Engineer: How does a binder grip a surface where small, partly nonpolar side chains and exposed backbone lie among charged residues? That is the problem at this site on a SAF domain-containing protein from Amycolatopsis.

The target sequence is: MAEVSVFAVYESSTGNVVGAVKAIGTPVPAAEALVGAALPVRLSLKSGEVVTLSLAGRELAVHEADDQPAVFVEPLAYGVTRVPGQPAKPALAKLAKLPAPKFDGAGLLVTVPDKTSEPLAVFALVSEGGDTLPLSGTIKEGNDSVSLPVTVSAGAHAVLTLVAGRAGRLDEVGK

The starting nanobody is: QVQLQESGGGLVQPGGSLRLSCAASGTSDPIVSMGWYRQAPGKERELVASIRFGYFIEYAESVEGRFTISRDNVKNTLYLQMNSLKPEDTAMYYCRDLLTGSWGQGTQVTVSS

In silico complex, binder last:
Amino acid sequence: MAEVSVFAVYESSTGNVVGAVKAIGTPVPAAEALVGAALPVRLSLKSGEVVTLSLAGRELAVHEADDQPAVFVEPLAYGVTRVPGQPAKPALAKLAKLPAPKFDGAGLLVTVPDKTSEPLAVFALVSEGGDTLPLSGTIKEGNDSVSLPVTVSAGAHAVLTLVAGRAGRLDEVGK
Amino acid sequence: QVQLQESGGGLVQPGGSLRLSCAASGTSDPIVSMGWYRQAPGKERELVASIRFGYFIEYAESVEGRFTISRDNVKNTLYLQMNSLKPEDTAMYYCRDLLTGSWGQGTQVTVSS
Repeated sequence: MAEVSVFAVYESSTGNVVGAVKAIGTPVPAAEALVGAALPVRLSLKSGEVVTLSLAGRELAVHEADDQPAVFVEPLAYGVTRVPGQPAKPALAKLAKLPAPKFDGAGLLVTVPDKTSEPLAVFALVSEGGDTLPLSGTIKEGNDSVSLPVTVSAGAHAVLTLVAGRAGRLDEVGK
Repeated sequence: QVQLQESGGGLVQPGGSLRLSCAASGTSDPIVSMGWYRQAPGKERELVASIRFGYFIEYAESVEGRFTISRDNVKNTLYLQMNSLKPEDTAMYYCRDLLTGSWGQGTQVTVSS
């Protein structure tokens, strides 16, 4: 029986888990070898349309997940984050939830529940027709939000939102 | 858009030291996930050191203990202190903003007796 290891696949700049895989072998595999370079994320809209968001172009990484089987059920709830008392060695943890994003006059508004004491990386994917629009920004120290500049058509959009230290989320967002 | 400018490369003897800098412009936002990569002639670009999420530092095995990555949030500048340099460290060194995917133009490091 070959040894099977479990890995969380996370987006490297935020630490947010976007997938989980089982692998056979002894070296820690590169994320691209496990899930490919594009790693699709799918959402069924209220209309019944299925929208696929692509992580193509994002640097993905892996983290051992043998002791976290729930990562297969709700990968977006997890992230690679700082461990109290061990700041040099991040760990896979279930993270606090993020409020749903919404479009405002400047773009996609991403909010955290409390003003942050450190800058937080924010990455988002927004569907627009058949395209995936990648957005990035930072919630600055002392702030609880950032608006990511984007212009989209009226109607429903699939939105993947990743914030360092918070659970990711996948939402239908109206414009 | 984020623009990255590396500096500090040069010619150095084995055992010497260099300090690379990567200045970021085109944004007022702090850049919290950044890395140093290098590419030797005929080889693929490889990660040398990274700071992710503002705190998580990781090094390639070949440079651990010799290289130190650091960041100045006020200047929005990433540094790589390279000590005990070896000929195999000869490469073009690049910085990258991991969030935007932007690359700098590179700075050459040559370690030769």

Analyst: Every structure and binding outcome here is a computed prediction, with nothing measured experimentally. Numbering runs sequentially along each chain and follows no antibody scheme. All mutations are in the binder, and each candidate is built on the running best and compared with it.

Engineer: In CDR3, Leu99 rests against target Ser13, Ala121 and Ser136, and its backbone hydrogen-bonds to Arg58. What happens with serine in place of Leu99?

Analyst: Predicted affinity decreases sharply, and the starting design stays. No reliable binding pose emerges, perhaps because serine is too small and polar to cover that patch.

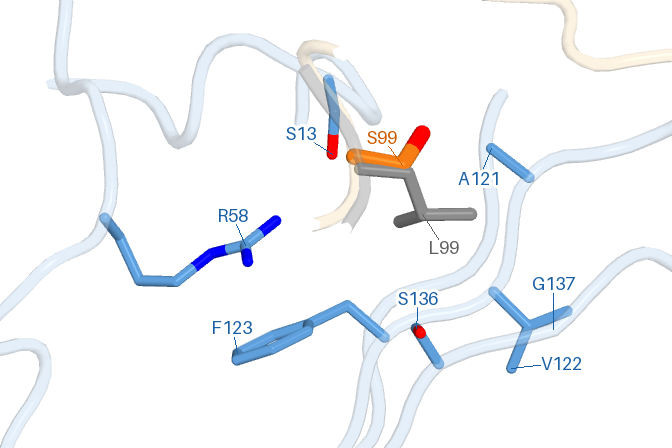
Serine in place of Leu99 is overlaid on the earlier pose near target Ser13 and Ala121, with the old side chain gray, the new orange and target residues blue. Here and below, any dashes link polar atoms that lie close in one sampled model; only those that persist from model to model count as bonds in the text.

Engineer: In CDR1, Ser33 touches target Ser13 and hydrogen-bonds to its backbone. What about asparagine in place of Ser33?

Analyst: It scores far below the running best and is dropped. The binder's placement becomes uncertain; a longer side chain may not fit so near the target backbone.

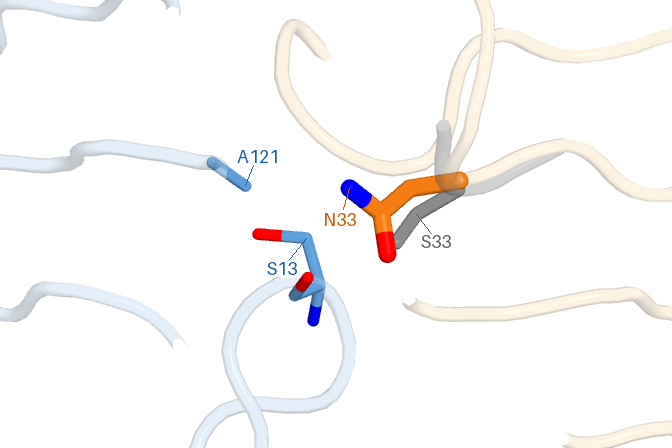
Asparagine in place of Ser33 is overlaid on the earlier pose beside target Ser13 and Ala121.

Engineer: And lysine in place of Leu99, on the patch around target Ala121?

Analyst: Predicted affinity falls steeply, so leucine stays. There is no dependable pose to inspect, but burying a charge near target Arg58 is plausibly costly.

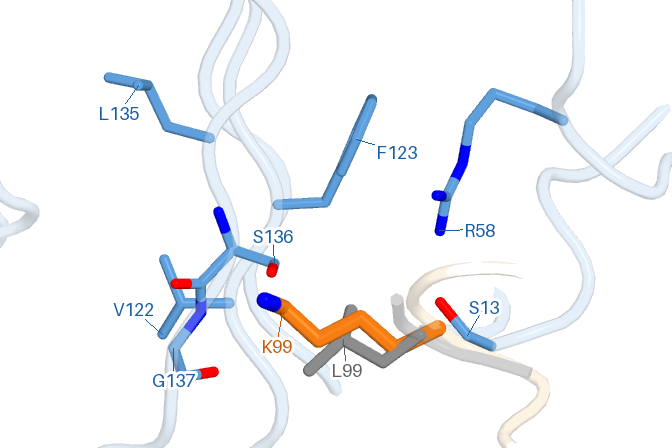
Lysine in place of Leu99 is overlaid on the earlier pose near target Arg58 and Phe123.

Engineer: Next door, the binder's Leu98 makes a backbone hydrogen bond to target Arg58. How does isoleucine in place of Leu98 fare?

Analyst: Predicted affinity increases, making this the running best. Ile98 lacks that bond but lies against target Ser13 and Glu59. Branching nearer the backbone may suit this surface.

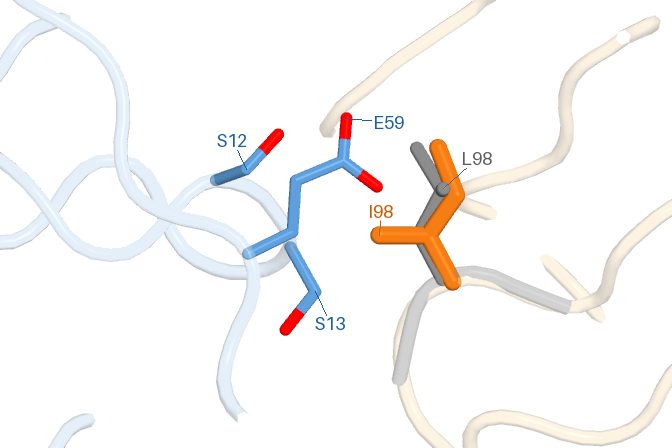
Isoleucine in place of Leu98 appears with target Ser12, Ser13 and Glu59.

Engineer: Leu99 now touches target Phe123 as well. What does histidine in place of Leu99 do?

Analyst: That candidate scores far below the running best and is discarded. It has no convincing pose, and I suspect a flat, polar ring cannot reproduce leucine's fit.

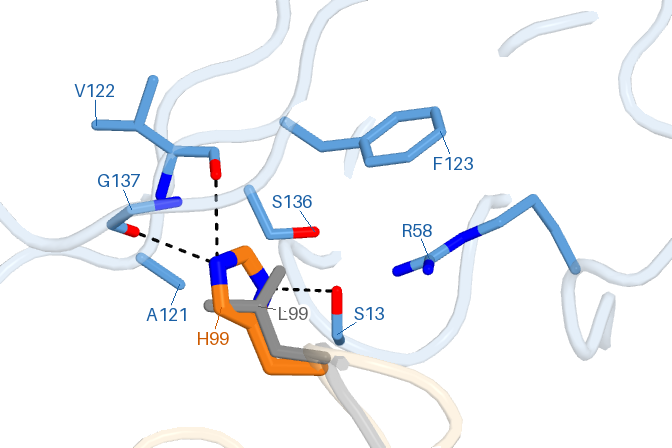
Histidine in place of Leu99 is shown with target Ala121, Phe123 and Ser136.

Engineer: Consider tyrosine in place of Arg52, asparagine in place of Tyr55 and serine in place of Thr100. In CDR2, Arg52 hydrogen-bonds to target Tyr10 and Ser12, while Tyr55 touches target Arg82 and Pro90 and bonds to the Arg82 backbone. In CDR3, Thr100 grazes target Ser136.

Analyst: Predicted affinity decreases, and none is kept. Tyr52 touches target Ser12 and hydrogen-bonds to Glu59, Asn55 has no stable partner, and Ser100 still grazes Ser136. The lost bonds may outweigh the gains, which include binder Phe53 and Phe56 reaching target Ala164 and Ala88, respectively.

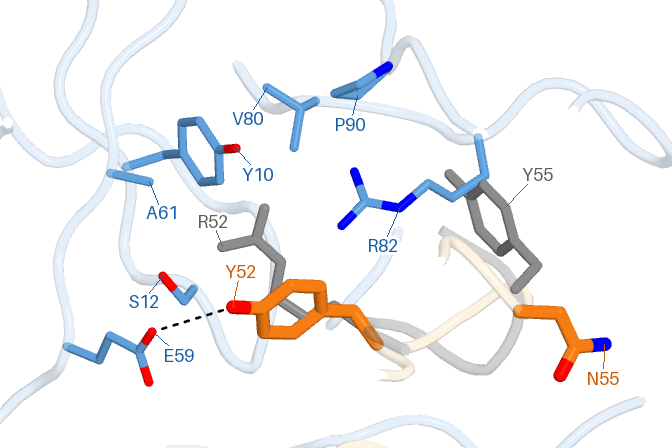
Tyrosine in place of Arg52 and asparagine in place of Tyr55 appear with target Ser12, Glu59 and Arg82.

Engineer: What about isoleucine in place of Val32, arginine in place of Ser33 and leucine in place of Tyr55? Val32, in CDR1, meets target Pro119 and Ala121; the others bond to the target backbone at Ser13 and Arg82.

Analyst: Predicted affinity decreases greatly, so the set is dropped. The pose is unresolved. Crowding at position 33 would match the asparagine result, though any of the mutations could contribute.

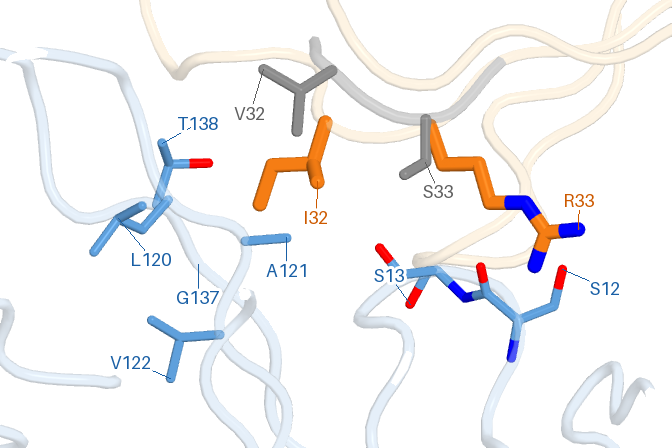
Isoleucine in place of Val32 and arginine in place of Ser33 are overlaid on the earlier pose near target Ser13 and Ala121.

Engineer: And threonine in place of Leu99, facing target Ala121, Phe123 and Ser136?

Analyst: It scores far below the running best, with no trustworthy pose, and leucine remains. Every replacement so far is more polar, suggesting a need for nonpolar bulk.

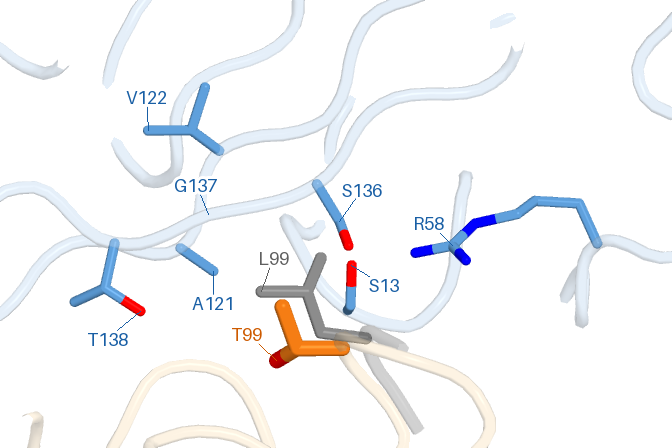
Threonine in place of Leu99 is drawn with target Ser13, Ala121 and Ser136.

Engineer: Neither Ile31 in CDR1 nor Gly101 in CDR3 consistently touches the target. What comes of leucine in place of Ile31 with glutamate in place of Gly101?

Analyst: Predicted affinity increases, and both carry forward. Leu31 still has no regular partner, but Glu101 forms a salt bridge with target Arg58, and binder Arg52 settles against target Tyr10. The charge pair is the likelier cause, although it is not isolated.

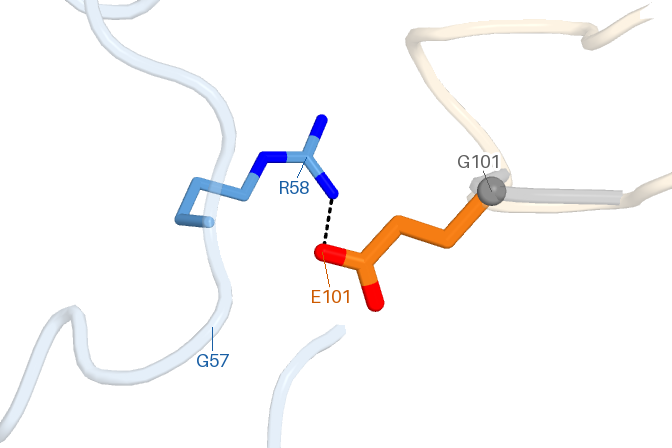
Glutamate in place of Gly101 appears with target Gly57 and Arg58.

Engineer: In CDR1, Asp29 touches target Thr138 and forms a salt bridge with Lys140, while Pro30 rests on target Pro119. How about glutamate in place of Asp29 and arginine in place of Pro30?

Analyst: The pair scores below the running best and is set aside. Glu29 hydrogen-bonds to Thr138 and touches Lys140 without the salt bridge; Arg30 still meets Pro119. Losing the bridge or proline's rigidity could be responsible.

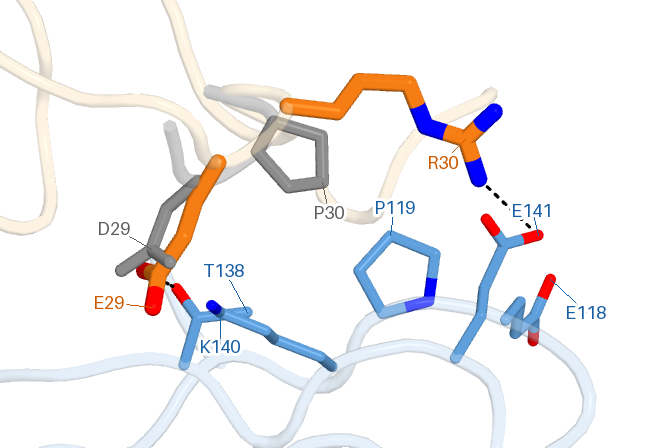
Glutamate in place of Asp29 and arginine in place of Pro30 appear with target Pro119, Thr138 and Lys140.

Engineer: Ser28, in the same loop, hydrogen-bonds to target Lys140. What about aspartate in place of Ser28?

Analyst: Predicted affinity is essentially unchanged, and the running best stands. Asp28 only brushes Lys140, so charge attraction may just offset the lost bond.

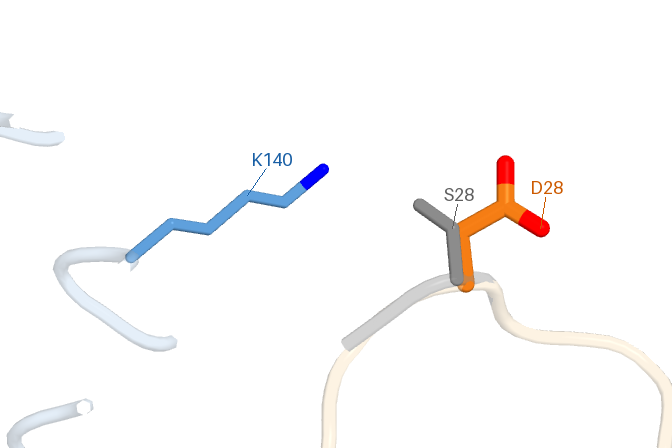
Aspartate in place of Ser28 is shown with target Lys140.

Engineer: Suppose aspartate in place of Ser28 comes with aspartate in place of Tyr55 and glutamine in place of Glu101. Ser28 bonds to target Lys140 and Glu101 pairs with target Arg58. Tyr55 bonds to the target's Arg82 backbone and lies along Pro87, Ala88 and Pro90.

Analyst: This scores above the running best and replaces it. Asp55 forms a salt bridge with Arg82, and Gln101 hydrogen-bonds to the target backbone at Gly57 and Glu59 while still touching Arg58. Elsewhere, binder Pro30, Val32 and Phe53 gain contacts, and Ile98 leaves Glu59. Asp28 still just brushes Lys140 and is neutral alone, so the gain probably comes from one or both of the other mutations.

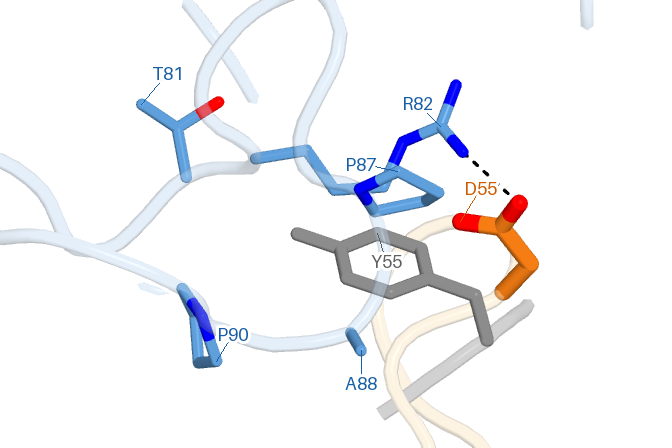
Aspartate in place of Tyr55 appears with target Arg82, Pro87 and Pro90.

Engineer: What does threonine in place of Ser33 do, where serine bonds to the target's Ser13 backbone?

Analyst: Predicted affinity decreases, so serine stays. Thr33 keeps the same contacts, which leaves the loss unexplained, though its extra methyl group may crowd a tight spot.

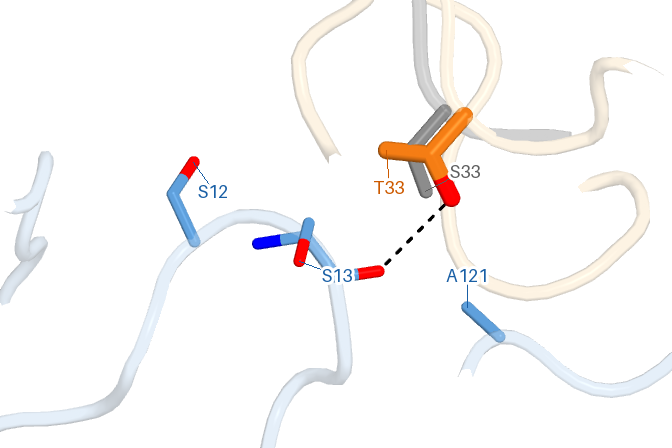
Threonine in place of Ser33 is drawn with target Ser12, Ser13 and Ala121.

Engineer: Pro30 now touches target Pro119 and Thr138. And valine in place of Pro30?

Analyst: It scores about level with the running best and is not adopted. Val30 keeps only Pro119. Shifts elsewhere may compensate, including a regained salt bridge from binder Asp29 to target Lys140.

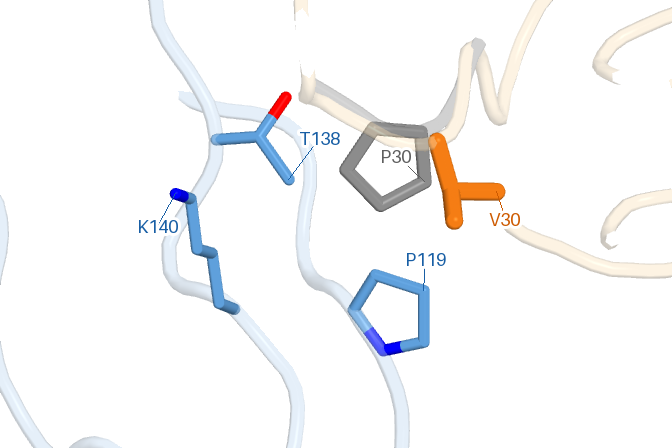
Valine in place of Pro30 appears with target Pro119, Thr138 and Lys140.

Engineer: In CDR2, Phe56 leans on target Pro90, and Ile57 makes no lasting contact. What about leucine in place of Phe56 with glutamate in place of Ile57?

Analyst: Predicted affinity increases, and both join the running best. Leu56 nestles among target Thr81, Lys89 and Pro90, while Glu57 finds no steady partner. Binder Asp29 trades its contact with target Thr138 for the Lys140 salt bridge. Leucine may fit here more closely than a rigid ring.

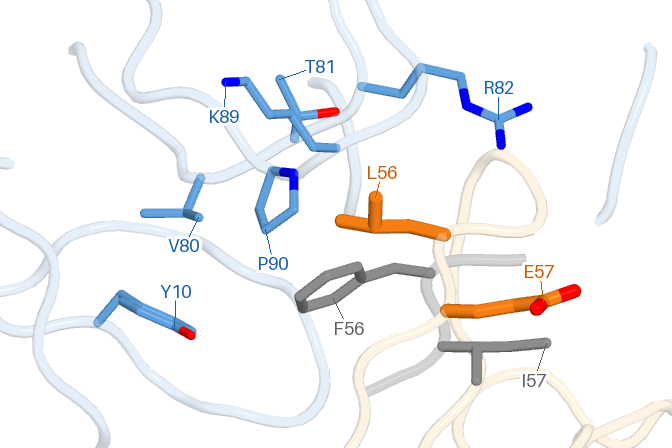
Leucine in place of Phe56 and glutamate in place of Ile57 appear with target Thr81, Lys89 and Pro90.

Engineer: With Leu56 against those target residues, what does phenylalanine in place of Leu56 do alone?

Analyst: The reversal scores below the running best, so leucine is retained. Phe56 touches Lys89 and Pro90 but misses Thr81. Since Glu57 is unchanged, this supports a benefit from leucine itself.

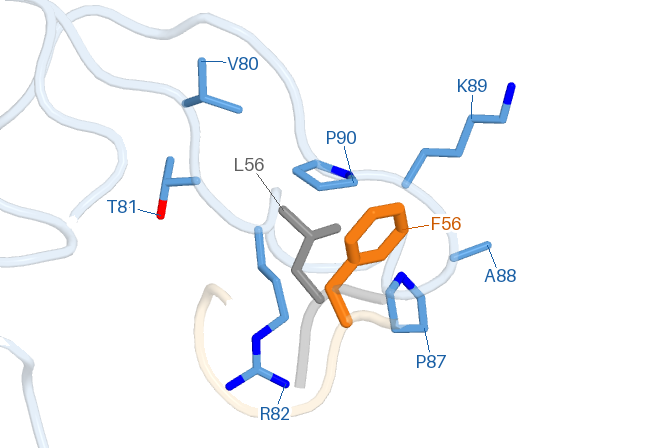
Phenylalanine in place of Leu56 is shown with target Thr81, Lys89 and Pro90.

Engineer: Ser33 still bonds to target Ser13, while Asp55 now only skims target Arg82. How do methionine in place of Ser33 and glutamate in place of Asp55 fare?

Analyst: Predicted affinity decreases sharply, and neither is kept. The binder cannot be placed with confidence. Bulk at position 33 is again my suspect, though Glu55 may contribute.

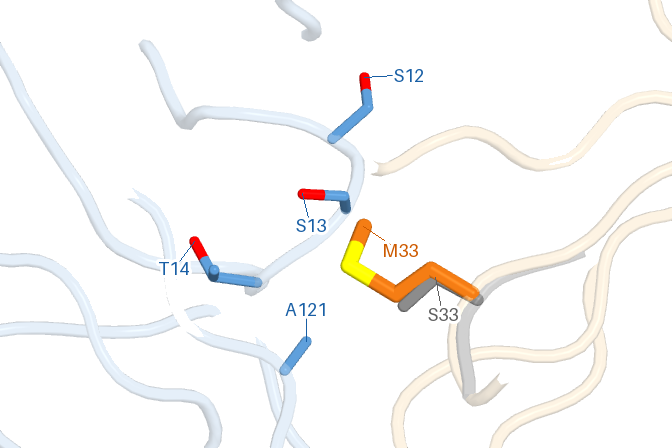
Methionine in place of Ser33 is overlaid on the earlier pose near target Ser13 and Ala121.

Engineer: What about aspartate in place of Pro30, phenylalanine in place of Leu56 and leucine in place of Ile98? On the target, Pro30 touches Pro119 and Thr138, Leu56 touches Thr81, Lys89 and Pro90, and Ile98 touches Ser12 and Ser13.

Analyst: The candidate scores below the running best and is dropped. Asp30 keeps only Pro119, Phe56 meets target Arg82 and Pro90, and Leu98 touches Ser13 and regains its backbone bond to target Arg58. Undoing two individually favorable mutations probably explains the decrease, leaving the effect of Asp30 unclear.

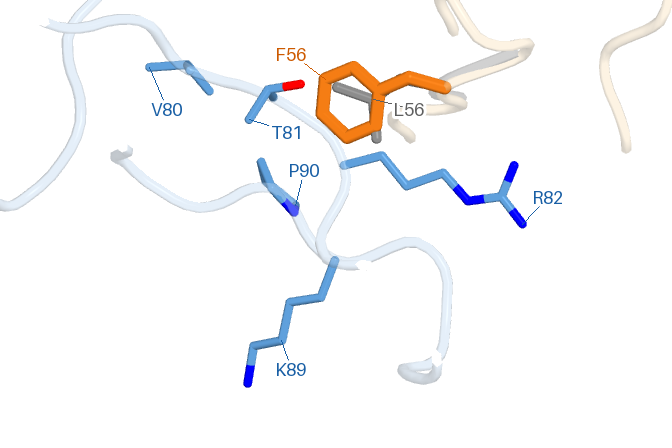
Phenylalanine in place of Leu56 appears with target Thr81, Arg82 and Pro90.

Engineer: Which design comes out best overall?

Analyst: The one carrying Asp28, Leu31, Asp55, Leu56, Glu57, Ile98 and Gln101. It scores far above the start, with a confidently predicted interface.

Its sequence is: QVQLQESGGGLVQPGGSLRLSCAASGTDDPLVSMGWYRQAPGKERELVASIRFGDLEEYAESVEGRFTISRDNVKNTLYLQMNSLKPEDTAMYYCRDILTQSWGQGTQVTVSS

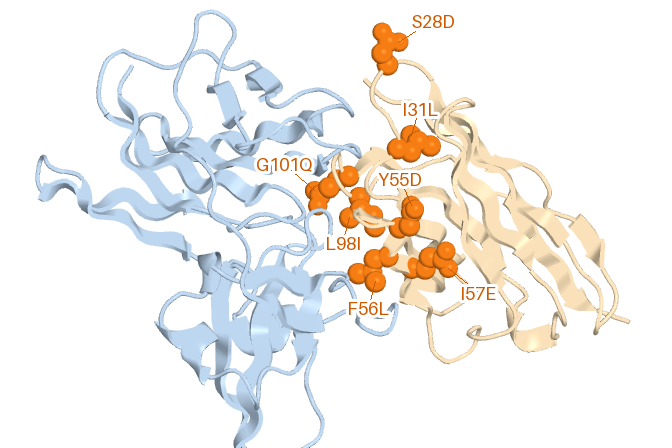
The whole final complex shows the target in pale blue and the binder in pale orange, with side chains that differ from the start as orange spheres.

Engineer: So what does this target want from a binder?

Analyst: The predictions favor nonpolar leucine at 99, against target Ser13, Ala121 and Ser136, and a small serine at 33, bonded to the Ser13 backbone. Shape matters too: isoleucine scores above leucine at 98, and leucine above phenylalanine at 56.

Around these, the favored design has polar partners. Binder Asp29 pairs with target Lys140, and binder Gln101 reaches the target backbone on either side of Arg58. Binder Arg52 and Gly54 hydrogen-bond to the target around Val80 and Arg82, binder Tyr37 and Arg96 engage target Glu59, and binder Phe53 adds nonpolar contact near target Leu120. None of these is varied alone, so their individual worth is less certain.

Positions 28 and 30 tolerate some change. The predictions argue most strongly against polar or charged side chains at 99 and against anything larger than serine at 33.